Scientist: How does an antibody grip a site where hydrophobic strand residues adjoin polar, lysine-rich loops? Our target is a putative beta-lactamase-inhibitor-like PepSY-like domain-containing protein from Brachyspira.

Target sequence: MDILSSNNLPQKARNFIETYFSNYYLFKVTFNSSYSAVFKGGSSINFNTKGEWTSIIGNGNEIPFNIVEKLAEDNLIEKEIIKTIKDKYTSFNIYRIIKRKNKYEIEINNNIIIIDIEGNILKIKNV

Starting Fv, numbered sequentially along each chain: VH: QVQLVQSGAEVKKPGASVKVSCKAFGYTFTQYLIHWVRQAPGQGLEWVGWIFPKNGLTNYAQKFQGRVTMTRDTSISTAYMELSRLRSDDTAVYYCARDSGIEGDDDIWGQGTMVTVSS VL: DIQMTQSPSSVSASVGDRVTIACRASESIGIQVNWYQQRPGKAPQLLIYATDDLQSGVPSRFSGSGSGTDFTLTINSLQPEDFATYYCQQFYDGIMTFGGGTKLEIK

The predicted pose of the binder on its target:
């Protein structure tokens, strides 16, 4: 694991942070096969080597749902995911989102859900 | 067409070094990790390490620390793996592979380079 | 480094049989397990990524399952071309590890 300056993030990753996490303070950037941007407070975002986001990790903090909604508006997460969450949960907190090609792992309330890109919940596990 | 083309077979004596090359075609070389994986005759796959061509950062399997060096030349889209102080149990086919990623990108391996270490 | 323990080391089976191959990680790795098929004299080929997603062109008789530390590859109704060696593989926290391999032989 190597600590990098913020200048070493791919431009796509820097743009993502500036757009969706502009009120967060970037504490450090690390690289260990992929990029990790760590914010003051412990939240982090991982990006693949092309600078595309792959996970948003609260590390005990909630991920604000308005950020998740904005990602969906901008086609950075499938809108069907948002619809399913709103339909299934009256009240919720999201703590972690991990993006795969065909599905997501989402820590929501006391559960981890596996949900496909069409919005179908495939699996629910207690945390 | 995306492919990785490796240098030819090598025969070495114990104590020598070998440097295998892996030239990338058909994609942006600096955007993907290159893994090196070896396979001794009749044996399983063994990860040696990776290099990230964009910045030259590497990570090596603990077994190879101190004996392996991975480098690249981005001007010719080529990665290198050098293994020093060769022993007979380093005899293997050495593959380079582009990181297939969780994203399900195409699975791209070089053709392999046989390195034989014999006295 | 994370260890991947693969079992069995070999299987003797007939065309049409169902085979299950197991792989255990020494630490929880979520769903970040790949499966490779290797035929003699060839480079390995990716079969399954992210535990259960089939690579393009892989027949539906192959399936994967698992999470955390325990993962399986299942081949339903073996075909002659399936006799090969299979490896599980993880790539977590910058370290890649392969299982020891399972050689699938014709009975």
């Amino acid at each position: 694991m190597d600590i990098l300056s913020s200048n070493n993030l791919p431009q796509k990753a820097r743009n993502f942070i500036e757009t969706y996490f502009s009120n967060y303070y970037l504490f450090k950037v690390t690289f260990n096969s992929s990029y990790s941007a760590v914010f003051k407070g412990g939240s982090s975002i991982n990006f693949n080597t092309k600078g595309e986001w792959t996970s948003i990790i609260g590390n005990g903090n909630e991920i604000p749902f308005n950020i998740v909604e904005k990602l969906a508006e901008d086609n950075l997460i499938e809108k069907e995911i948002i619809k399913t969450i709103k339909d299934k949960y009256t009240s919720f907190n999201i703590y972690r989102i991990i993006k795969r090609k065909n599905k997501y792992e989402i820590e929501i309330n006391n559960n981890i859900i596996i949900i496909d890109i069409e919005g179908n919940i495939l699996k629910i596990k207690n945390v | 067409q995306v492919q990785l083309v490796q240098s030819g077979a090598e025969v070495k004596k114990p104590g020598a070094s070998v440097k295998v090359s892996c030239k990338a075609f058909g994609y942006t070389f600096t955007q993907y990790l290159i893994h090196w994986v070896r396979q001794a005759p009749g044996q399983g796959l063994e990860w040696v390490g990776w290099i990230f061509p964009k910045n030259g950062l590497t990570n090596y399997a603990q077994k190879f620390q101190g004996r392996v060096t991975m480098t690249r030349d981005t001007s010719i889209s080529t990665a290198y793996m050098e293994l020093s102080r060769l022993r007979s149990d380093d005899t293997a086919v050495y593959y380079c592979a582009r990181d297939s990623g969780i994203e399900g990108d195409d699975d791209i391996w070089g053709q392999g380079t046989m390195v034989t270490v014999s006295s | 480094d994370i260890q991947m323990t693969q079992s069995p080391s070999s299987v003797s089976a007939s065309v049409g049989d169902r085979v299950t191959i197991a792989c255990r990680a020494s630490e929880s790795i979520g769903i970040q397990v790949n499966w490779y098929q290797q035929r003699p004299g060839k480079a390995p080929q990716l079969l399954i990524y992210a535990t259960d997603d089939l690579q393009s062109g892989v027949p539906s008789r192959f399936s994967g399952s698992g999470s955390g530390t325990d993962f399986t590859l299942t081949i339903n109704s073996l075909q002659p071309e399936d006799f090969a060696t299979y490896y599980c593989q993880q790539f977590y926290d910058g370290i890649m590890t392969f299982g020891g391999g399972t050689k699938l032989e014709i009975k």

Colleague: Heavy Trp50 and Phe52 rest against target Phe31, while aspartates on both antibody chains pair with target Lys50 and Lys103. All structures and binding effects here are computed, not measured. Each candidate is made from, and compared with, the best design so far, the baseline.

Scientist: What about light glutamine 32 to tryptophan with light glycine 94 to threonine?

Colleague: Predicted affinity is much lower. The glutamine grazes target Arg100, and the glycine grazes target Asn32 and Ser33. With both enlarged, no reliable binding arrangement emerges. Crowding is plausible, but either mutation could be responsible.

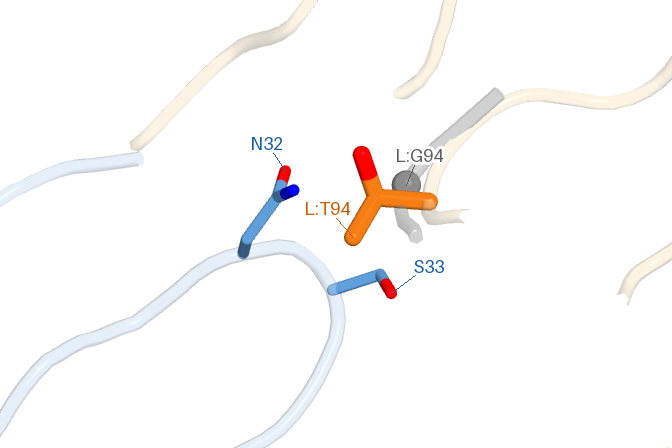
Light glycine 94 (gray) to threonine (orange), overlaid on the baseline pose beside target Asn32 and Ser33 (blue). Only one of the repeated predictions is pictured each time, with dashes for its possible hydrogen bonds; some don't hold up in repeat predictions, and the text doesn't count them.

Scientist: And heavy lysine 54 to isoleucine?

Colleague: That is expected to hurt. Lysine brushes target Pro10 and Tyr35, whereas isoleucine reaches only the latter. Heavy Leu33 and Ser100 gain contacts elsewhere, so the contacts do not readily explain the decline.

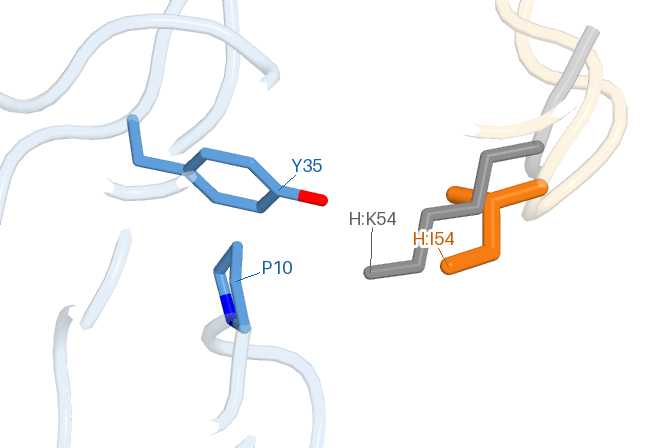
Heavy lysine 54 to isoleucine, with target Pro10 and Tyr35.

Scientist: Heavy tyrosine 32 to aspartate, together with heavy phenylalanine 52 to tyrosine?

Colleague: The predicted effect is strongly negative. Heavy Tyr32 lies against target Lys50 and hydrogen-bonds to it, while heavy Phe52 meets target Phe31, Tyr35 and Thr49. The candidate's placement is uncertain. Losing one ring could be costly, as could burying a hydroxyl on the other.

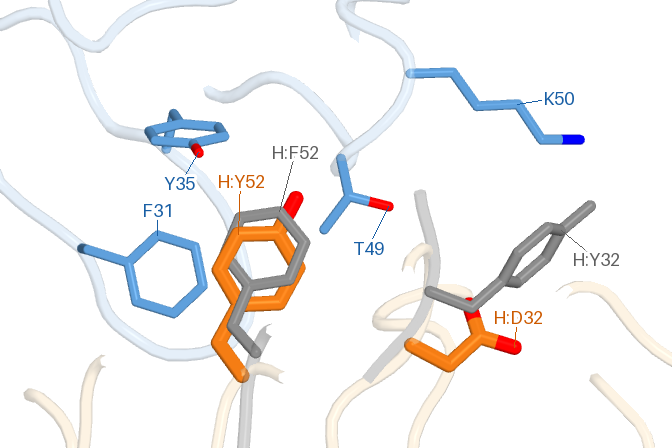
Heavy tyrosine 32 to aspartate and phenylalanine 52 to tyrosine, with target Phe31, Tyr35, Thr49 and Lys50.

Scientist: What does heavy tryptophan 50 to leucine do?

Colleague: It is expected to hurt badly. The indole spans target Phe31, Asn32 and Ser33. Leucine yields no convincing complex, probably because it cannot cover that stretch.

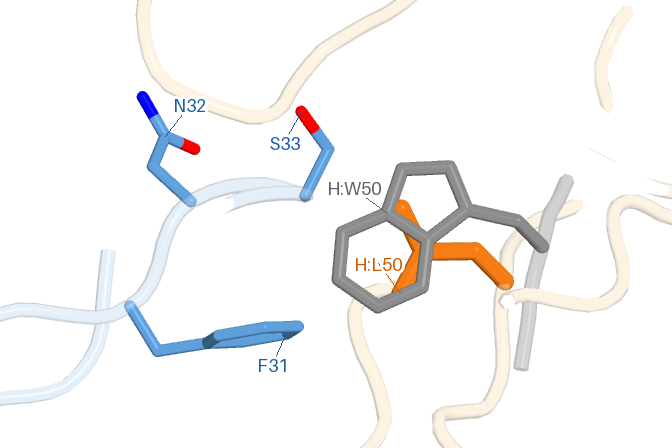
Heavy tryptophan 50 to leucine, with target Phe31, Asn32 and Ser33.

Scientist: Heavy isoleucine 102 to glycine?

Colleague: Predicted affinity is much higher, and this becomes the baseline. Neither residue touches the target consistently, so direct contacts offer no explanation. Glycine may let its loop, CDR-H3, adopt a more suitable shape.

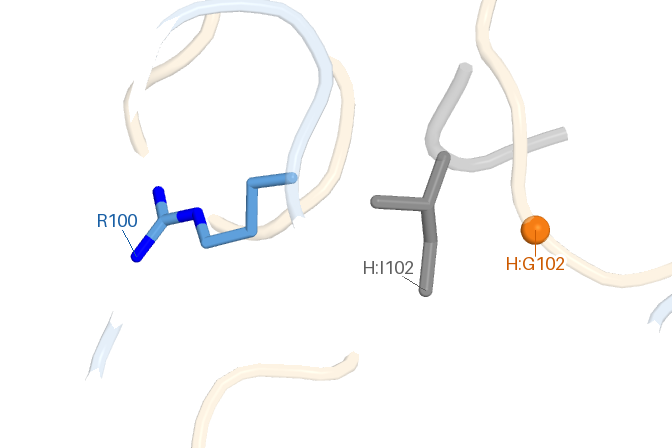
Heavy isoleucine 102 to glycine, with target Arg100.

Scientist: How about light glycine 94 to valine?

Colleague: A large negative effect is predicted. Glycine sits just against target Asn32 and Ser33, and the valine candidate cannot be placed reliably. As with the threonine-containing pair, CDR-L3 may lack room for a branched side chain.

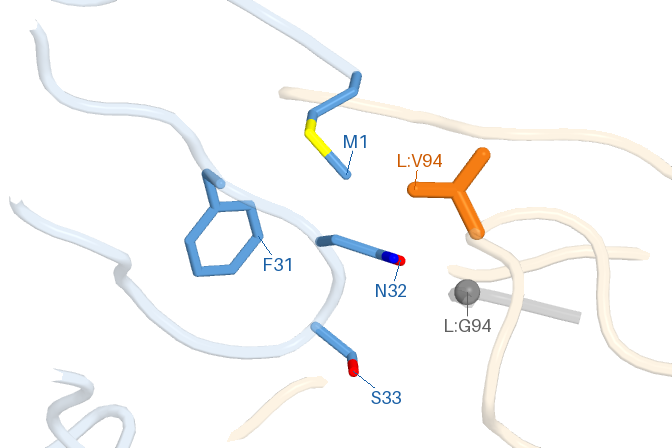
Light glycine 94 to valine, with target Met1, Phe31, Asn32 and Ser33.

Scientist: And heavy tryptophan 50 to isoleucine?

Colleague: Predicted affinity is far lower. The baseline's ring covers target Phe31 and Ser33, while isoleucine leaves the binding arrangement unresolved. Together with leucine, this suggests that hydrophobicity cannot replace a broad, flat surface.

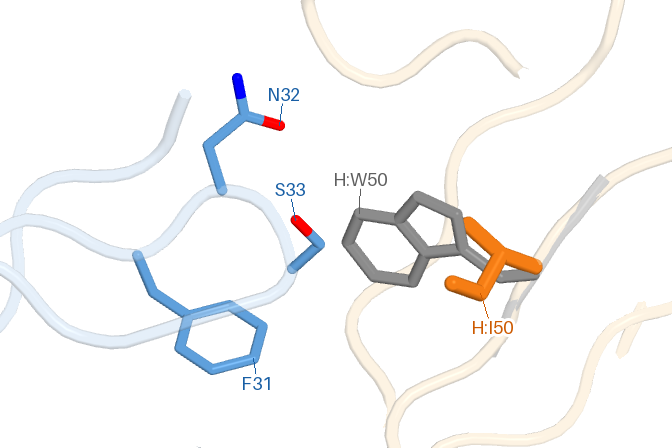
Heavy tryptophan 50 to isoleucine, overlaid on the baseline pose beside target Phe31, Asn32 and Ser33.

Scientist: Heavy leucine 33 to proline?

Colleague: That is expected to hurt severely. Leucine nestles against target Ser33 and Thr49, and proline gives no dependable fit. It has less reach and no backbone NH, so it may both lose packing and distort CDR-H1.

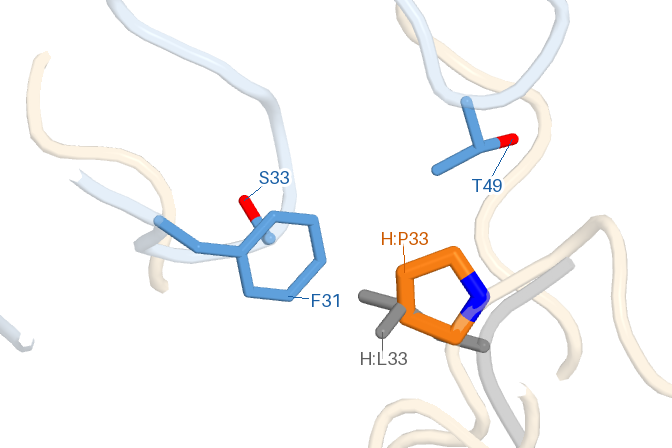
Heavy leucine 33 to proline, with target Phe31, Ser33 and Thr49.

Scientist: What happens with light aspartate 93 to asparagine?

Colleague: The predicted effect is sharply negative. Aspartate's hydrogen bonds to target Asn32 give way to a glancing contact. The antibody also shifts, gaining bonds to target Asn8 and Ser33 but loosening CDR-H1's hold on target Thr49 and Lys50. Similar size apparently does not make an amide equivalent to a carboxylate.

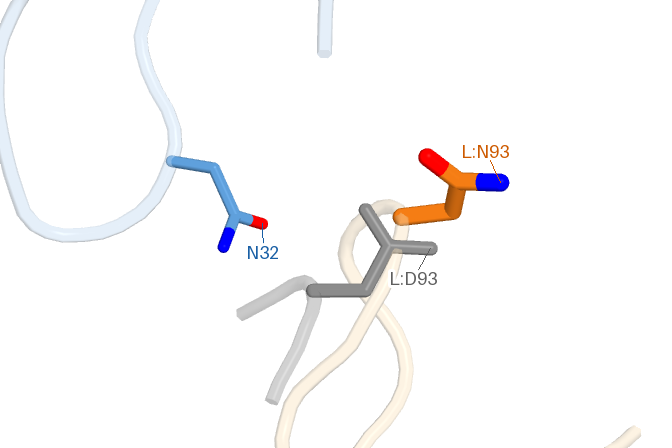
Light aspartate 93 to asparagine, with target Asn32.

Scientist: Heavy serine 100 to alanine, plus light aspartate 53 to glutamate?

Colleague: Together they give much lower predicted affinity. The heavy position loses its backbone hydrogen bonding with target Thr49. The longer light acid trades a salt bridge with target Lys103 for a hydrogen bond to target Asn102. Either loss could outweigh the new contacts at target Lys101.

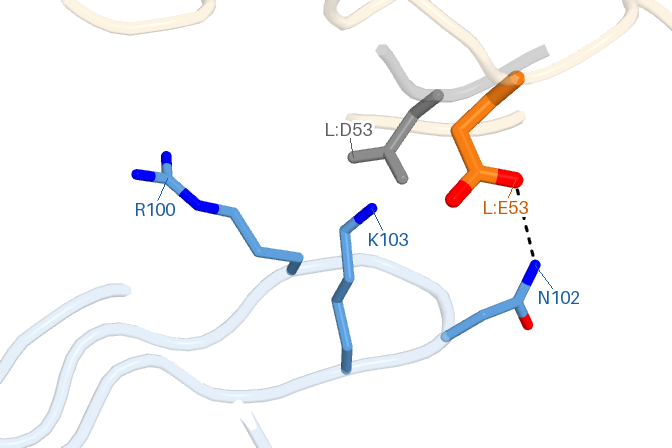
Light aspartate 53 to glutamate, with target Arg100, Asn102 and Lys103.

Scientist: Light alanine 50 to tryptophan and light aspartate 53 to tryptophan?

Colleague: The pair is expected to hurt. The rings settle against target Arg100 and Asn102, respectively, but the aspartate's bridge to target Lys103 disappears. Light Phe91 also leaves target Ser33, and light Asp93 loses a hydrogen bond to target Asn32. The added packing seems insufficient compensation.

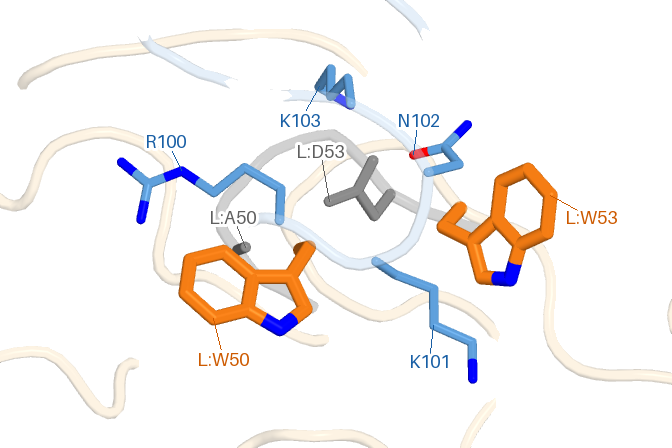
Light alanine 50 and aspartate 53, each to tryptophan, with target Arg100, Lys101, Asn102 and Lys103.

Scientist: What about heavy asparagine 55 to tyrosine?

Colleague: Predicted affinity is essentially unchanged, so the baseline stands. Asparagine skims target Leu4 and Phe31. Tyrosine lies against target Asn8 and Tyr35 and hydrogen-bonds to the former's backbone, gains perhaps offset by the cost of displacing water.

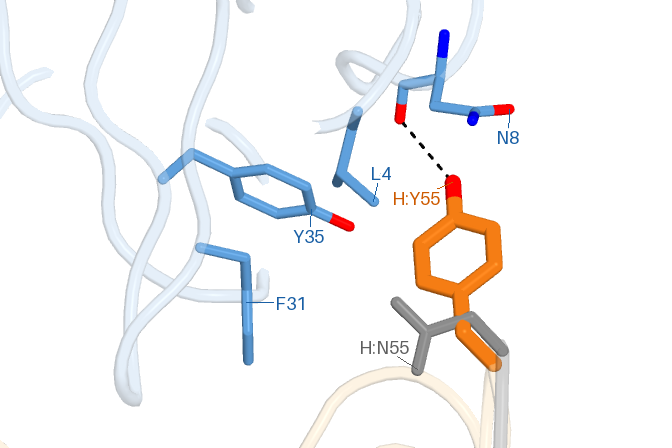
Heavy asparagine 55 to tyrosine, with target Leu4, Asn8, Phe31 and Tyr35.

Scientist: Heavy serine 100 to histidine?

Colleague: Its predicted effect is strongly negative. Serine allows backbone-to-backbone hydrogen bonding with target Thr49, whereas histidine produces no trustworthy pose. Its ring may obstruct that close approach.

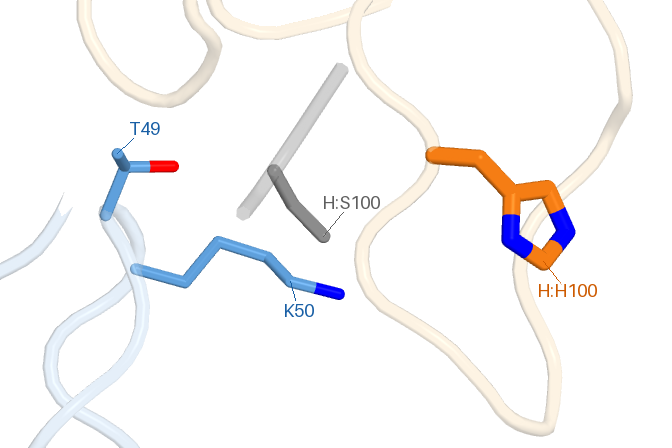
Heavy serine 100 to histidine, overlaid on the baseline pose beside target Thr49 and Lys50.

Scientist: And heavy asparagine 55 to leucine?

Colleague: This is expected to help, and it joins the baseline. A faint contact with target Leu4 becomes steady packing, although light Tyr49 loses its packing against target Lys101. Leucine may suit that aliphatic neighbor better than asparagine or tyrosine does.

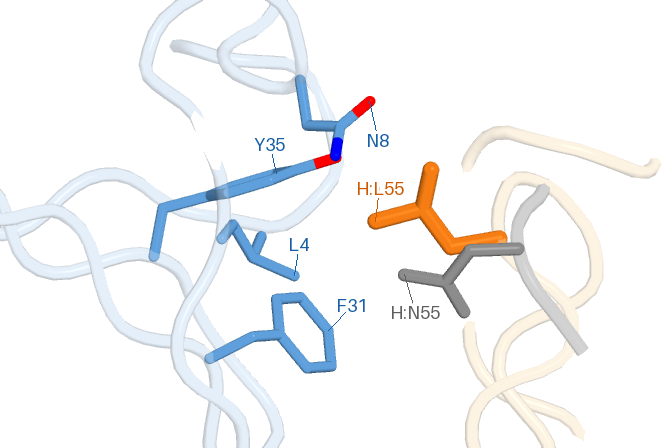
Heavy asparagine 55 to leucine, with target Leu4, Asn8, Phe31 and Tyr35.

Scientist: Heavy glycine 104 to glutamine, with light aspartate 93 to leucine?

Colleague: Predicted affinity is lower. Glutamine leans on target Lys101, which glycine only grazes, but leucine keeps only the backbone hydrogen bond to target Asn32. Heavy Glu103 also approaches target Glu52, possibly adding repulsion. The two mutations' effects cannot be separated.

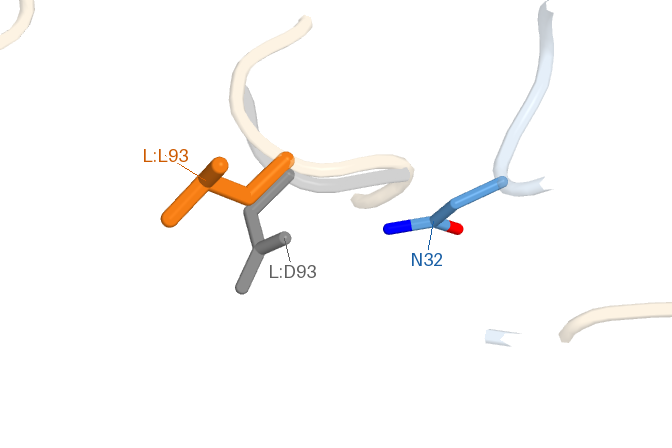
Light aspartate 93 to leucine, with target Asn32.

Scientist: Heavy glutamine 31 to aspartate, with light glycine 30 to aspartate?

Colleague: The predicted effect is positive, and both enter the baseline. Heavy Asp31 preserves glutamine's contacts with target Thr49 and Lys50. Light Asp30 approaches the like-charged target Glu105, where glycine has no lasting contact. Heavy Asp105 switches its salt bridge from target Lys50 to Lys101, while light Gln32 and Tyr49 gain packing against target Arg100 and Lys101. Extra negative charge may suit these basic loops, though neither mutation can be credited alone.

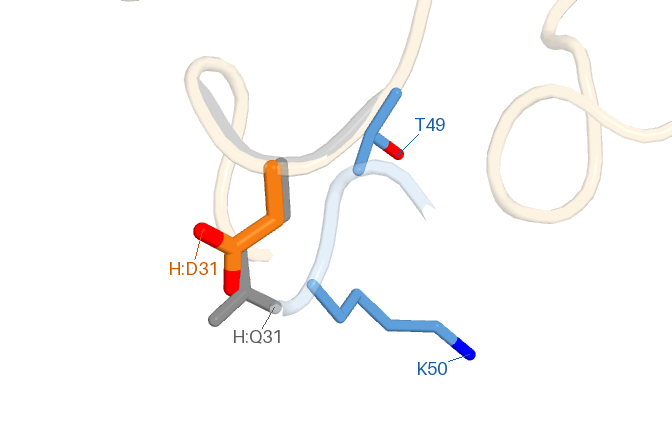
Heavy glutamine 31 to aspartate, with target Thr49 and Lys50.

Scientist: Which design is best overall?

Colleague: The one carrying heavy Asp31, Leu55 and Gly102 with light Asp30, whose predicted affinity is far higher than the start's: VH: QVQLVQSGAEVKKPGASVKVSCKAFGYTFTDYLIHWVRQAPGQGLEWVGWIFPKLGLTNYAQKFQGRVTMTRDTSISTAYMELSRLRSDDTAVYYCARDSGGEGDDDIWGQGTMVTVSS VL: DIQMTQSPSSVSASVGDRVTIACRASESIDIQVNWYQQRPGKAPQLLIYATDDLQSGVPSRFSGSGSGTDFTLTINSLQPEDFATYYCQQFYDGIMTFGGGTKLEIK

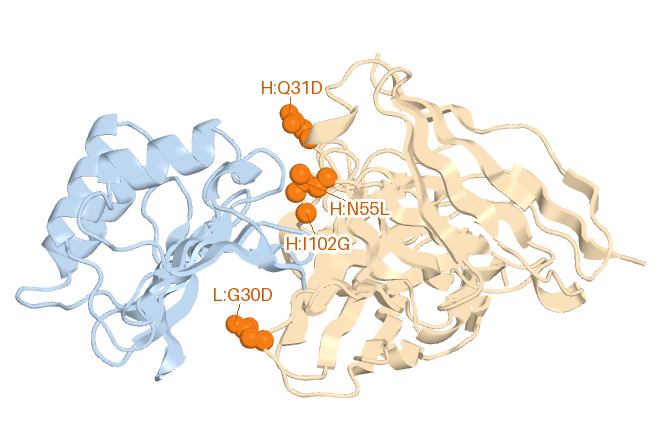
The final complex, with the target pale blue, the binder pale orange and side chains that differ from the start as orange spheres.

Scientist: So what does this target want from a binder?

Colleague: The predictions favor a hydrophobic cluster around target Phe31: aromatic heavy Trp50 and Phe52, flanked by heavy Leu33 and Leu57, with heavy Leu55 reaching target Leu4. At the polar loops, they favor heavy Tyr32 against target Lys50, heavy Asp105 at target Lys101, light Asp52 and Asp53 at target Lys103, and light Asp93 at target Asn32. Heavy Asp31 and light Asp30 are supported as a pair.

They also favor keeping heavy Ser100, heavy Gly102 and light Gly94 small. They argue against aliphatic replacements for heavy Trp50, proline at heavy position 33, and trading established polar bonds for extra bulk.